# Substitutions in a nanobody modelled against a DUF1659 protein

The target was a DUF1659 domain-containing protein from Lactobacillus.

Target sequence: MKTNLVEQSVKFGFSGAKYKDNLKERTFKNLKLDADAQKVAQVGRALSTLQKDDGLQSAMLIQHHELELDANE

Starting nanobody (VHH), numbered sequentially along the chain: QVQLVESGGRLVQTGGSLRLSCAASGDWSNRSVEGWFRQAPGKEREFVAAIYWGGEMEYYADSVAGRFTISRDNAKNTVALQMNSLKPEDTAIYYCAAPSEGHKQPYAEYWGQGTQVTVSS

Here is the predicted structure of the unmutated complex.
Amino acid sequence: MKTNLVEQSVKFGFSGAKYKDNLKERTFKNLKLDADAQKVAQVGRALSTLQKDDGLQSAMLIQHHELELDANE
Amino acid sequence: QVQLVESGGRLVQTGGSLRLSCAASGDWSNRSVEGWFRQAPGKEREFVAAIYWGGEMEYYADSVAGRFTISRDNAKNTVALQMNSLKPEDTAIYYCAAPSEGHKQPYAEYWGQGTQVTVSS
Repeated sequence: MKTNLVEQSVKFGFSGAKYKDNLKERTFKNLKLDADAQKVAQVGRALSTLQKDDGLQSAMLIQHHELELDANE
Repeated sequence: QVQLVESGGRLVQTGGSLRLSCAASGDWSNRSVEGWFRQAPGKEREFVAAIYWGGEMEYYADSVAGRFTISRDNAKNTVALQMNSLKPEDTAIYYCAAPSEGHKQPYAEYWGQGTQVTVSS
């Protein structure tokens, strides 16, 4: 059974004393399917700096794969 | 060094539209993100929108999502913020910003001088 990556997003966790429980999570949808994970992490760190966070605590790629149900069976 | 210069801020009516521009100049060897922040009188500076330099990844604050669009012209090395459906709450000085590439900790930041946007009721 074949699968196809059809959608990707990233969830960043930003740490900072200004946030409830010292954490702000933001999910950014429609990430390019060929996005380089190293560059995605770099973006999260840059956003944390510009937002005056204490830092980037986490970054998670969320991938949606479609199953090909009728192909080649 | 890097210089960022905002332009396009002015007085507009509620419901109106405005386009801000941010020109970057200087020695940019590697850029990852450029963004817009805003500061209303007596308030802390807040994130508005950001765009990944090398790709089509756009990031928006919840308060502006669906109304503002950030875009980049790589040939002119400019970043624009298209602001639609403007509200009095959008009144602020708008700054463009970018982190520096480098090995410093924390990363150095570059900020423009700001451009005033005023939305009348």

All structures and binding effects described here were inferred by computation, and none was measured.

Design 1. Gly55 to Lys in CDR2 and Pro99 to Phe in CDR3 were together expected to hurt binding relative to the starting nanobody. Gly55 had grazed target Lys32 and Pro99 had rested on target Ala46 and Leu50, but the variant could not be placed reliably. Charge repulsion or crowding by the ring may have been responsible.

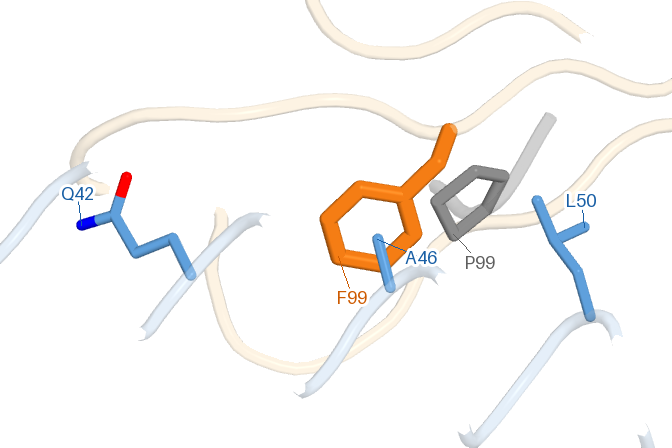
Pro99 to Phe near target Gln42, Ala46 and Leu50, with the old side chain in gray, the new one in orange and target residues in blue. Only one of the repeated predictions is pictured each time, with dashes for its possible hydrogen bonds; a bond that most other predictions lack is treated as absent in the text.

Design 2. With Tyr52 to Phe and Tyr59 to Arg, both in CDR2, the nanobody was predicted to bind more weakly. Tyr52 had lain against target Lys39 and Val43, and Tyr59 against Phe28 and Val43. No dependable pose emerged, possibly because arginine brought a charge to a hydrophobic patch.

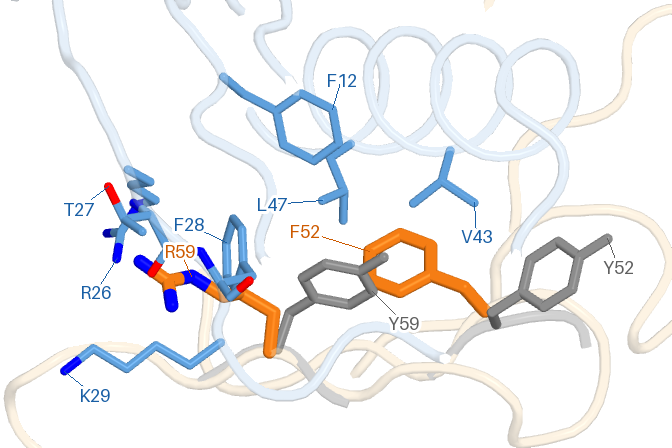
Tyr59 to Arg and Tyr52 to Phe, overlaid on the earlier pose, near target Phe28, Val43 and Leu47.

Design 3. Met57 to Gln in CDR2 was computed to be strongly favorable and became the running best. Methionine had only packed against target Leu31. Glutamine kept that contact and added hydrogen bonds to the target backbone at Asn30 and Lys32, suggesting that its amide anchored CDR2 to this loop.

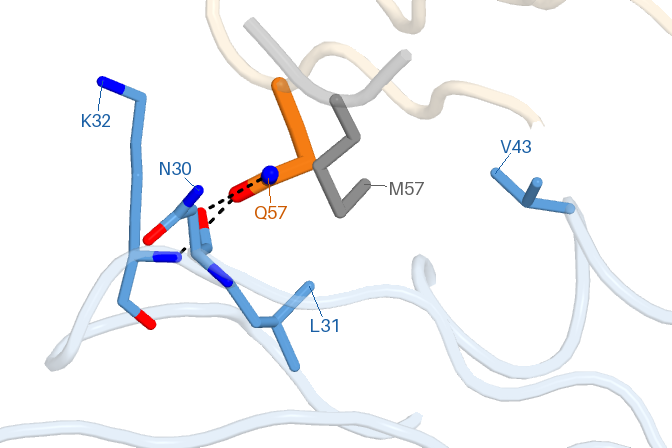
Met57 to Gln beside target Asn30, Leu31 and Lys32.

Design 4. Gln57 to Tyr was expected to hurt greatly, so glutamine stayed. The variant had no trustworthy pose. A rigid ring probably could not reproduce the amide's hydrogen bonds to the target backbone while also fitting against Leu31.

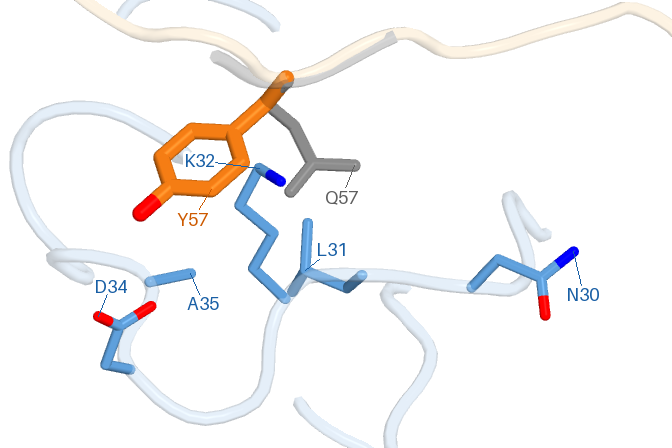
Gln57 to Tyr, overlaid on the earlier pose, near target Asn30, Leu31 and Lys32.

Design 5. Gly55 to Asp, with Gln105 to Tyr in CDR3, was expected to help, and both were carried forward. Neither position had held a stable contact in the running best. Asp55 now hydrogen-bonded through its backbone to target Lys32, and Tyr105 lay against target Arg45. Binder Tyr107 and Glu109 gained contact with Thr49, and Glu109 also with Lys52, while Gln57 lost its bond to Asn30. The benefit could not be assigned to either substitution alone.

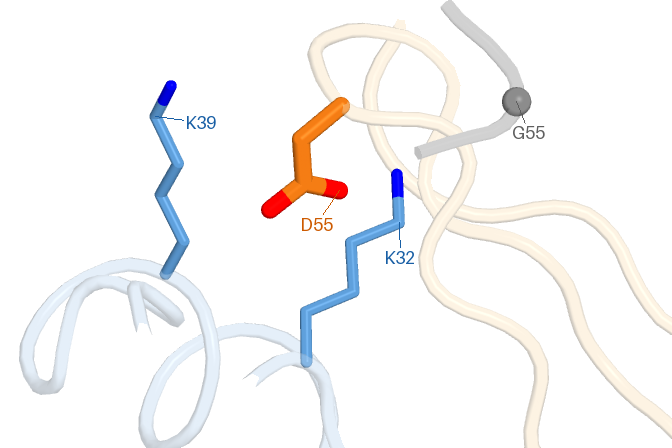
Gly55 to Asp near target Lys32 and Lys39, with the old binder overlaid on the new pose.

Design 6. Combining Glu56 to Tyr in CDR2 with Glu109 to Leu in CDR3 was computed to be unfavorable. Position 56 merely brushed target Lys32 in either form. Leu109 still covered target Thr49, Leu50 and Lys52 but could not form glutamate's salt bridge with Lys52, a plausible cause. Binder Ala97 and Trp111 also lost contact with Leu50, although Pro99 gained it.

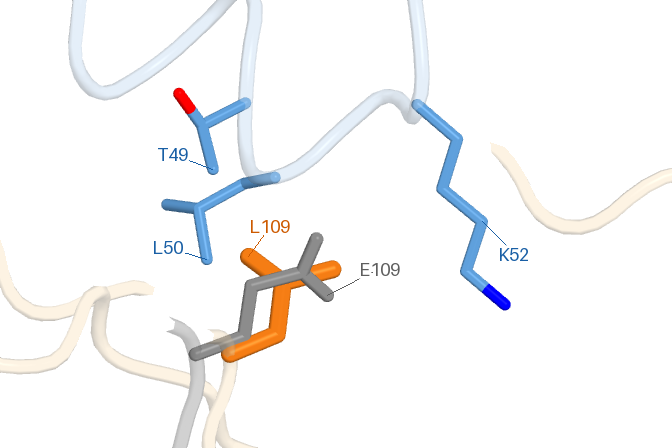
Glu109 to Leu beside target Thr49, Leu50 and Lys52.

Design 7. Ala108 to Lys in CDR3 left predicted binding about the same and was not kept. Neither side chain engaged the target consistently, so the added charge apparently had no partner.

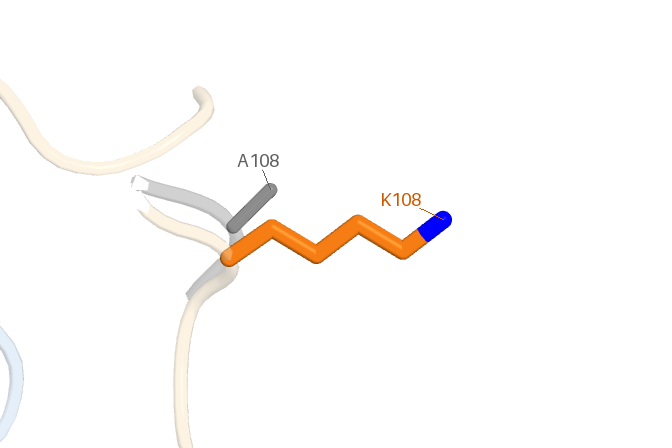
Ala108 to Lys, with no target residue near enough to be drawn.

Design 8. A variant carrying Val33 to Leu in CDR1, Gly54 to Ser in CDR2 and Pro99 to Val was predicted to bind more tightly and became the running best. Leu33 kept valine's contacts with target Val43 and Ala46 and extended to Leu47. Val99 reached Leu50 as well as Ala46, whereas Ser54 only skimmed Lys39. Binder Phe37 gained Leu47 and Asp55 gained Lys39, while Tyr107 left Thr49 and Glu109 left Leu50. Fuller coverage of the hydrophobic helix face probably contributed, though no substitution was isolated.

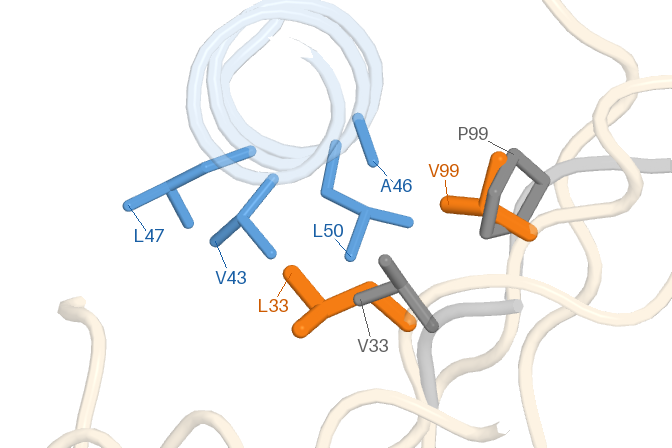
Val33 to Leu and Pro99 to Val against target Val43, Ala46, Leu47 and Leu50.

Design 9. Leu33 to Phe, Tyr52 to Phe and Gln57 to Thr were jointly computed to be highly unfavorable. Phe33 added contact with target Leu50 and Phe52 with Gln42, but the shorter Thr57 lost both the Leu31 packing and the bond to the Lys32 backbone. Binder Phe37 and Asp55 also came away from Leu47 and Lys39. The extra aromatic contact apparently did not offset these losses.

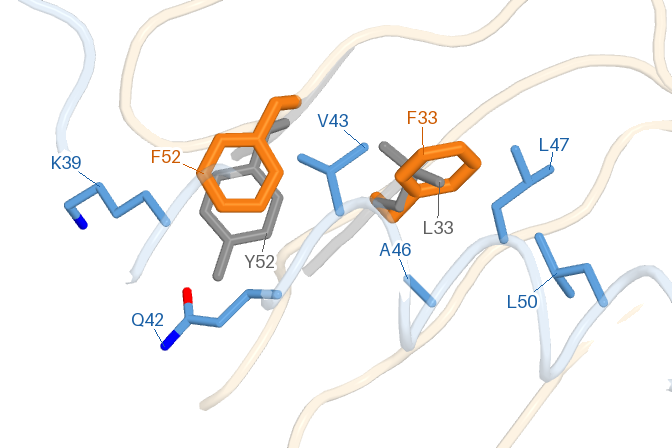
Leu33 to Phe and Tyr52 to Phe near target Lys39, Gln42, Val43, Leu47 and Leu50.

Design 10. Ser54 to Thr, Asp55 to Leu and Tyr105 to Phe were together expected to hurt. Thr54 still only skimmed target Lys39. Leu55 preserved aspartate's contacts, but without a negative charge beside Lys32 and Lys39. Phe105 stayed on Arg45 while losing tyrosine's hydrogen bond to Ser48 and its contact with target Gly55. The missing charge, the missing hydroxyl or the reduced helix packing by binder Leu33 and Phe37 could each have mattered.

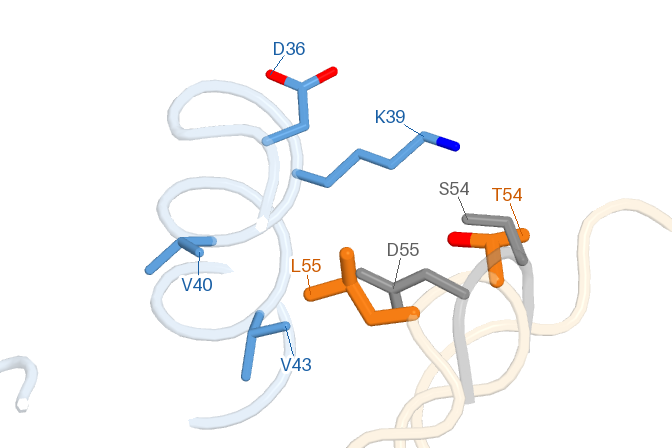
Asp55 to Leu and Ser54 to Thr near target Asp36, Lys39, Val40 and Val43.

Design 11. For binder Asn30 to Gly in CDR1, Tyr52 to Val and Glu109 to Gly, the prediction was weaker binding. Position 30 had no lasting contact before or after. Val52 left target Lys39 and scarcely reached Val43, and Gly109 gave up the Lys52 salt bridge and most of its packing. Both replacements seemed too small to span the interface.

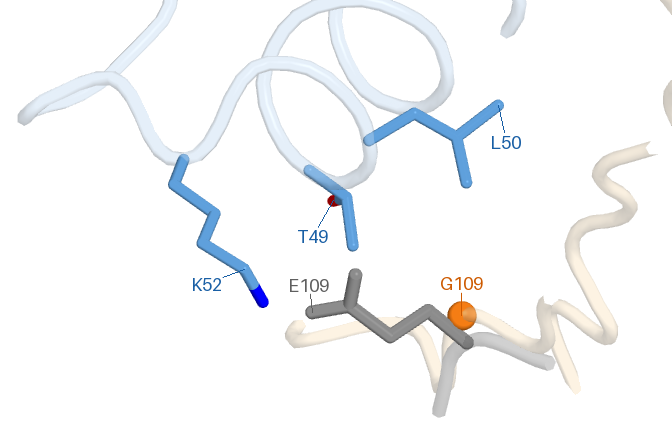
Glu109 to Gly near target Thr49, Leu50 and Lys52.

Design 12. Asp55 to Arg paired with Tyr59 to Phe was computed to be unfavorable. Arg55 lost the backbone bond to target Lys32 and the packing on Lys39, consistent with repulsion from these lysines. Phe59 retained Phe28 and Val43 but no longer reached Leu31. Binder Leu33 and Phe37 also lost some helix contact.

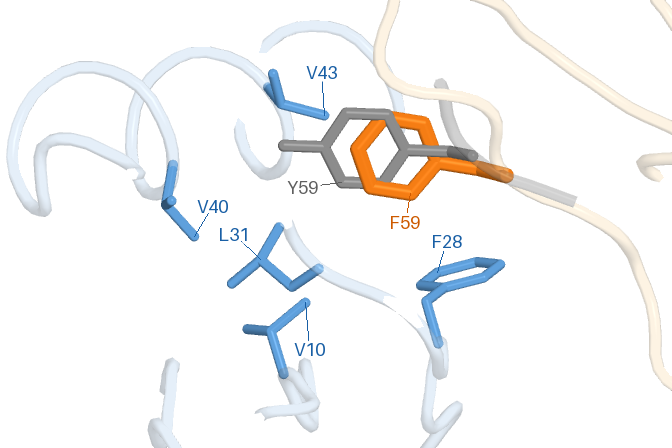
Tyr59 to Phe among target Phe28, Leu31, Val40 and Val43.

Design 13. Val99 to Asp alone was predicted to weaken binding. Aspartate touched the same target residues, Ala46 and Leu50, so the likely cost was shielding a carboxylate from water against nonpolar groups. Binder Phe37 also lost contact with Leu47, and Glu109 with Thr49.

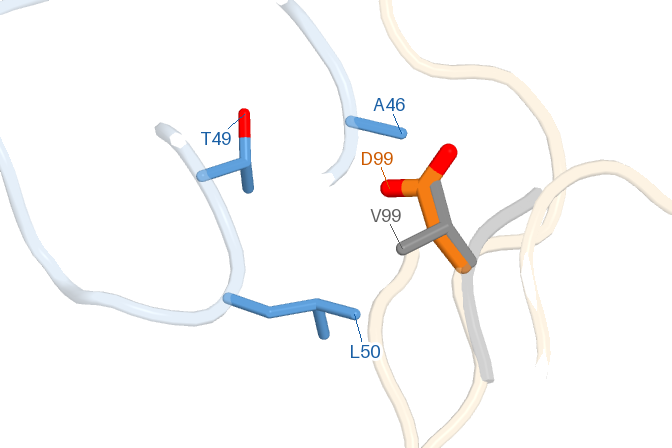
Val99 to Asp beside target Ala46, Thr49 and Leu50.

Design 14. Leu33 to Gly, Asp55 to Tyr and the reversion Val99 to Pro were expected to hurt severely. Gly33 had no side chain to cover target Val43, Ala46 and Leu47, and Tyr55 held neither Lys32 nor Lys39. Pro99 still met Ala46 and Leu50, which pointed to the other substitutions as the likelier causes.

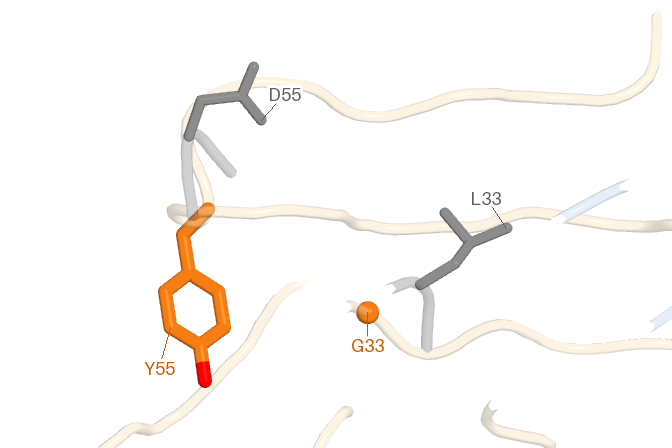
Asp55 to Tyr and Leu33 to Gly, with the old binder overlaid on the new pose and no target residue near enough to be drawn.

Design 15. The nanobody with Tyr59 to Asn and Tyr105 to Asp was predicted to bind far more weakly. Tyr59 had covered target Phe28, Leu31 and Val43, while Tyr105 had engaged Arg45, Ser48 and Gly55. No convincing pose remained, presumably because small polar side chains could not replace the broad rings.

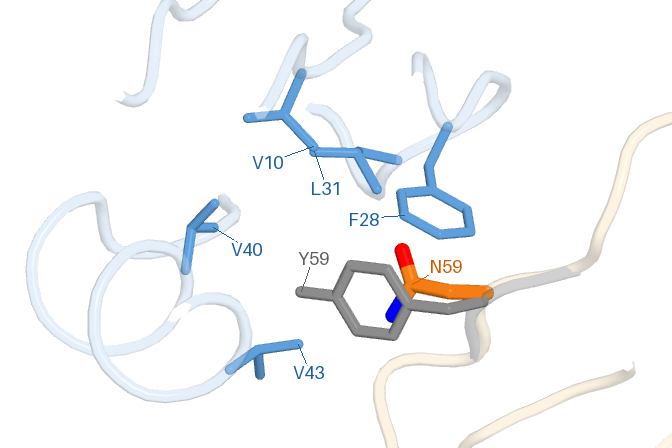
Tyr59 to Asn, overlaid on the earlier pose, near target Phe28, Leu31 and Val43.

Design 16. Leu33 to Tyr, Tyr59 to Val and Tyr107 to Gln in CDR3 were computed to be very unfavorable as a set. Tyr107 had packed against target Arg45 and Ala46 and hydrogen-bonded to Gln42. The variant's placement was uncertain, but removing the rings at 59 and 107 and pressing a polar hydroxyl toward the hydrophobic helix face at 33 were all plausible costs.

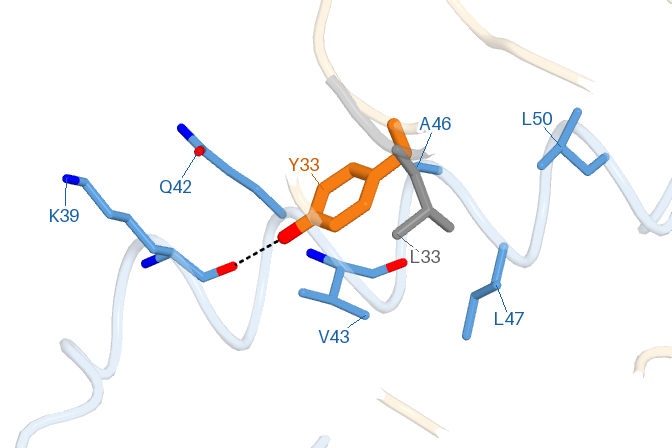
Leu33 to Tyr near target Val43, Ala46, Leu47 and Leu50.

Design 17. Tyr107 to Phe was computed to be roughly neutral and was not adopted. The ring stayed on target Arg45 and Ala46. Its hydrogen bond to Gln42 disappeared, but binder Glu101 formed one to that residue and may have compensated.

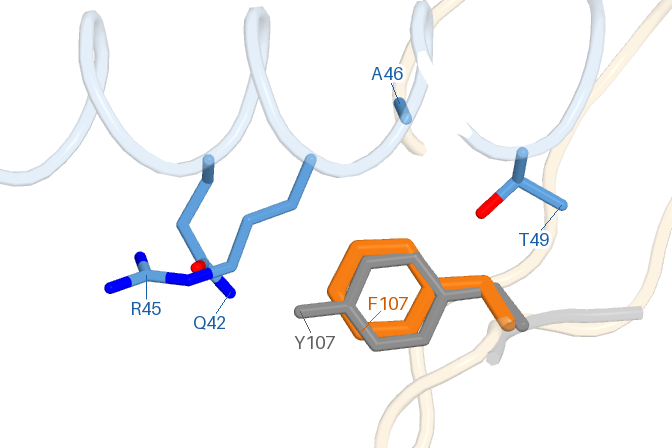
Tyr107 to Phe beside target Gln42, Arg45, Ala46 and Thr49.

Design 18. Ser54 to Lys, Glu56 to Ile and, in CDR3, Glu101 to Lys were collectively expected to hurt. These positions had only brushed target Lys39, Lys32 and Gln42, respectively. Lys54 lost even that contact, while binder Asp55 left Lys39 and Phe37 left Leu47. The direct contacts explained little, but the shift toward positive charge may have been repelled by the target's basic residues.

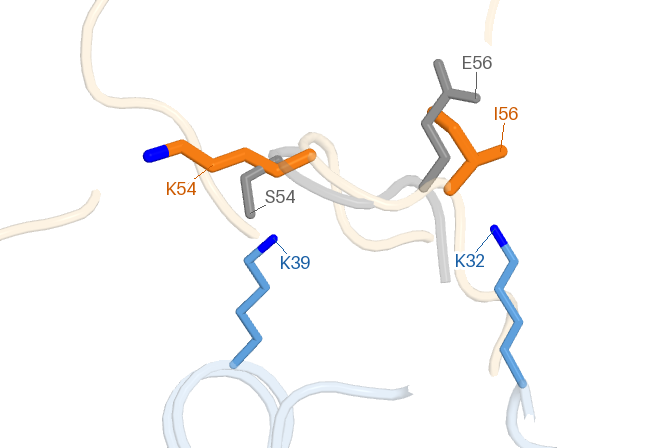
Glu56 to Ile and Ser54 to Lys near target Lys32 and Lys39.

Design 19. Glu109 to Asp was expected to make little difference, and glutamate was retained. The shorter acid no longer packed against target Lys52 but kept the salt bridge to it and the contact with Thr49, suggesting that charge mattered more than length.

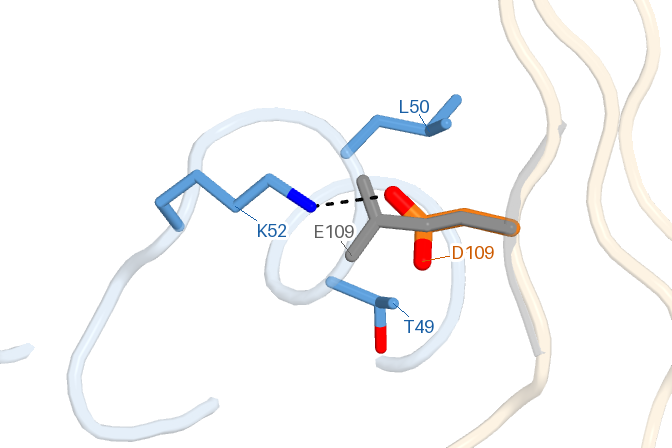
Glu109 to Asp beside target Thr49, Leu50 and Lys52.

Design 8 was the best overall. It had a confidently modelled interface and was predicted to bind far more tightly than the starting nanobody, from which it differed by Val33 to Leu, Gly54 to Ser, Gly55 to Asp, Met57 to Gln, Pro99 to Val and Gln105 to Tyr.

Final sequence: QVQLVESGGRLVQTGGSLRLSCAASGDWSNRSLEGWFRQAPGKEREFVAAIYWSDEQEYYADSVAGRFTISRDNAKNTVALQMNSLKPEDTAIYYCAAVSEGHKYPYAEYWGQGTQVTVSS

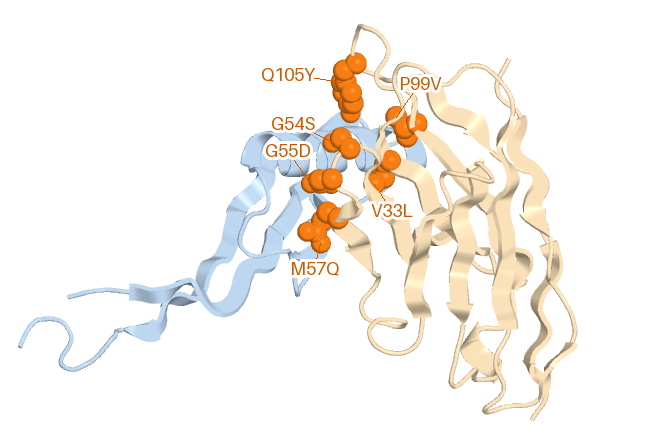
The whole final complex, with the target in pale blue, the binder in pale orange and side chains that differ from the start as orange spheres.

The predictions favored nonpolar coverage of the target's helix face at Val43, Ala46, Leu47 and Leu50. Medium-sized aliphatic side chains at binder positions 33 and 99 supplied it, supported by Phe37, Phe47, Ala97 and Trp111. Around this core they favored binder tyrosines: Tyr52 on Lys39 and Val43, Tyr59 on Phe28, Leu31 and Val43, and Tyr105 on Arg45 and Ser48. Either tyrosine or phenylalanine served at 107.

The clearest single predicted gain came from binder Gln57, which bonded to the target backbone at Lys32. The predictions also favored acids facing the target's lysines, with Asp55 near Lys32 and Lys39 and either glutamate or aspartate at 109 opposite Lys52. They argued against a charge at 99 and a tyrosine at 57. On the less direct evidence of combined substitutions, they also disfavored aromatic rings at 33 or 99, glycine at 33, small replacements for the interface tyrosines, and positive charge at 54 or 55.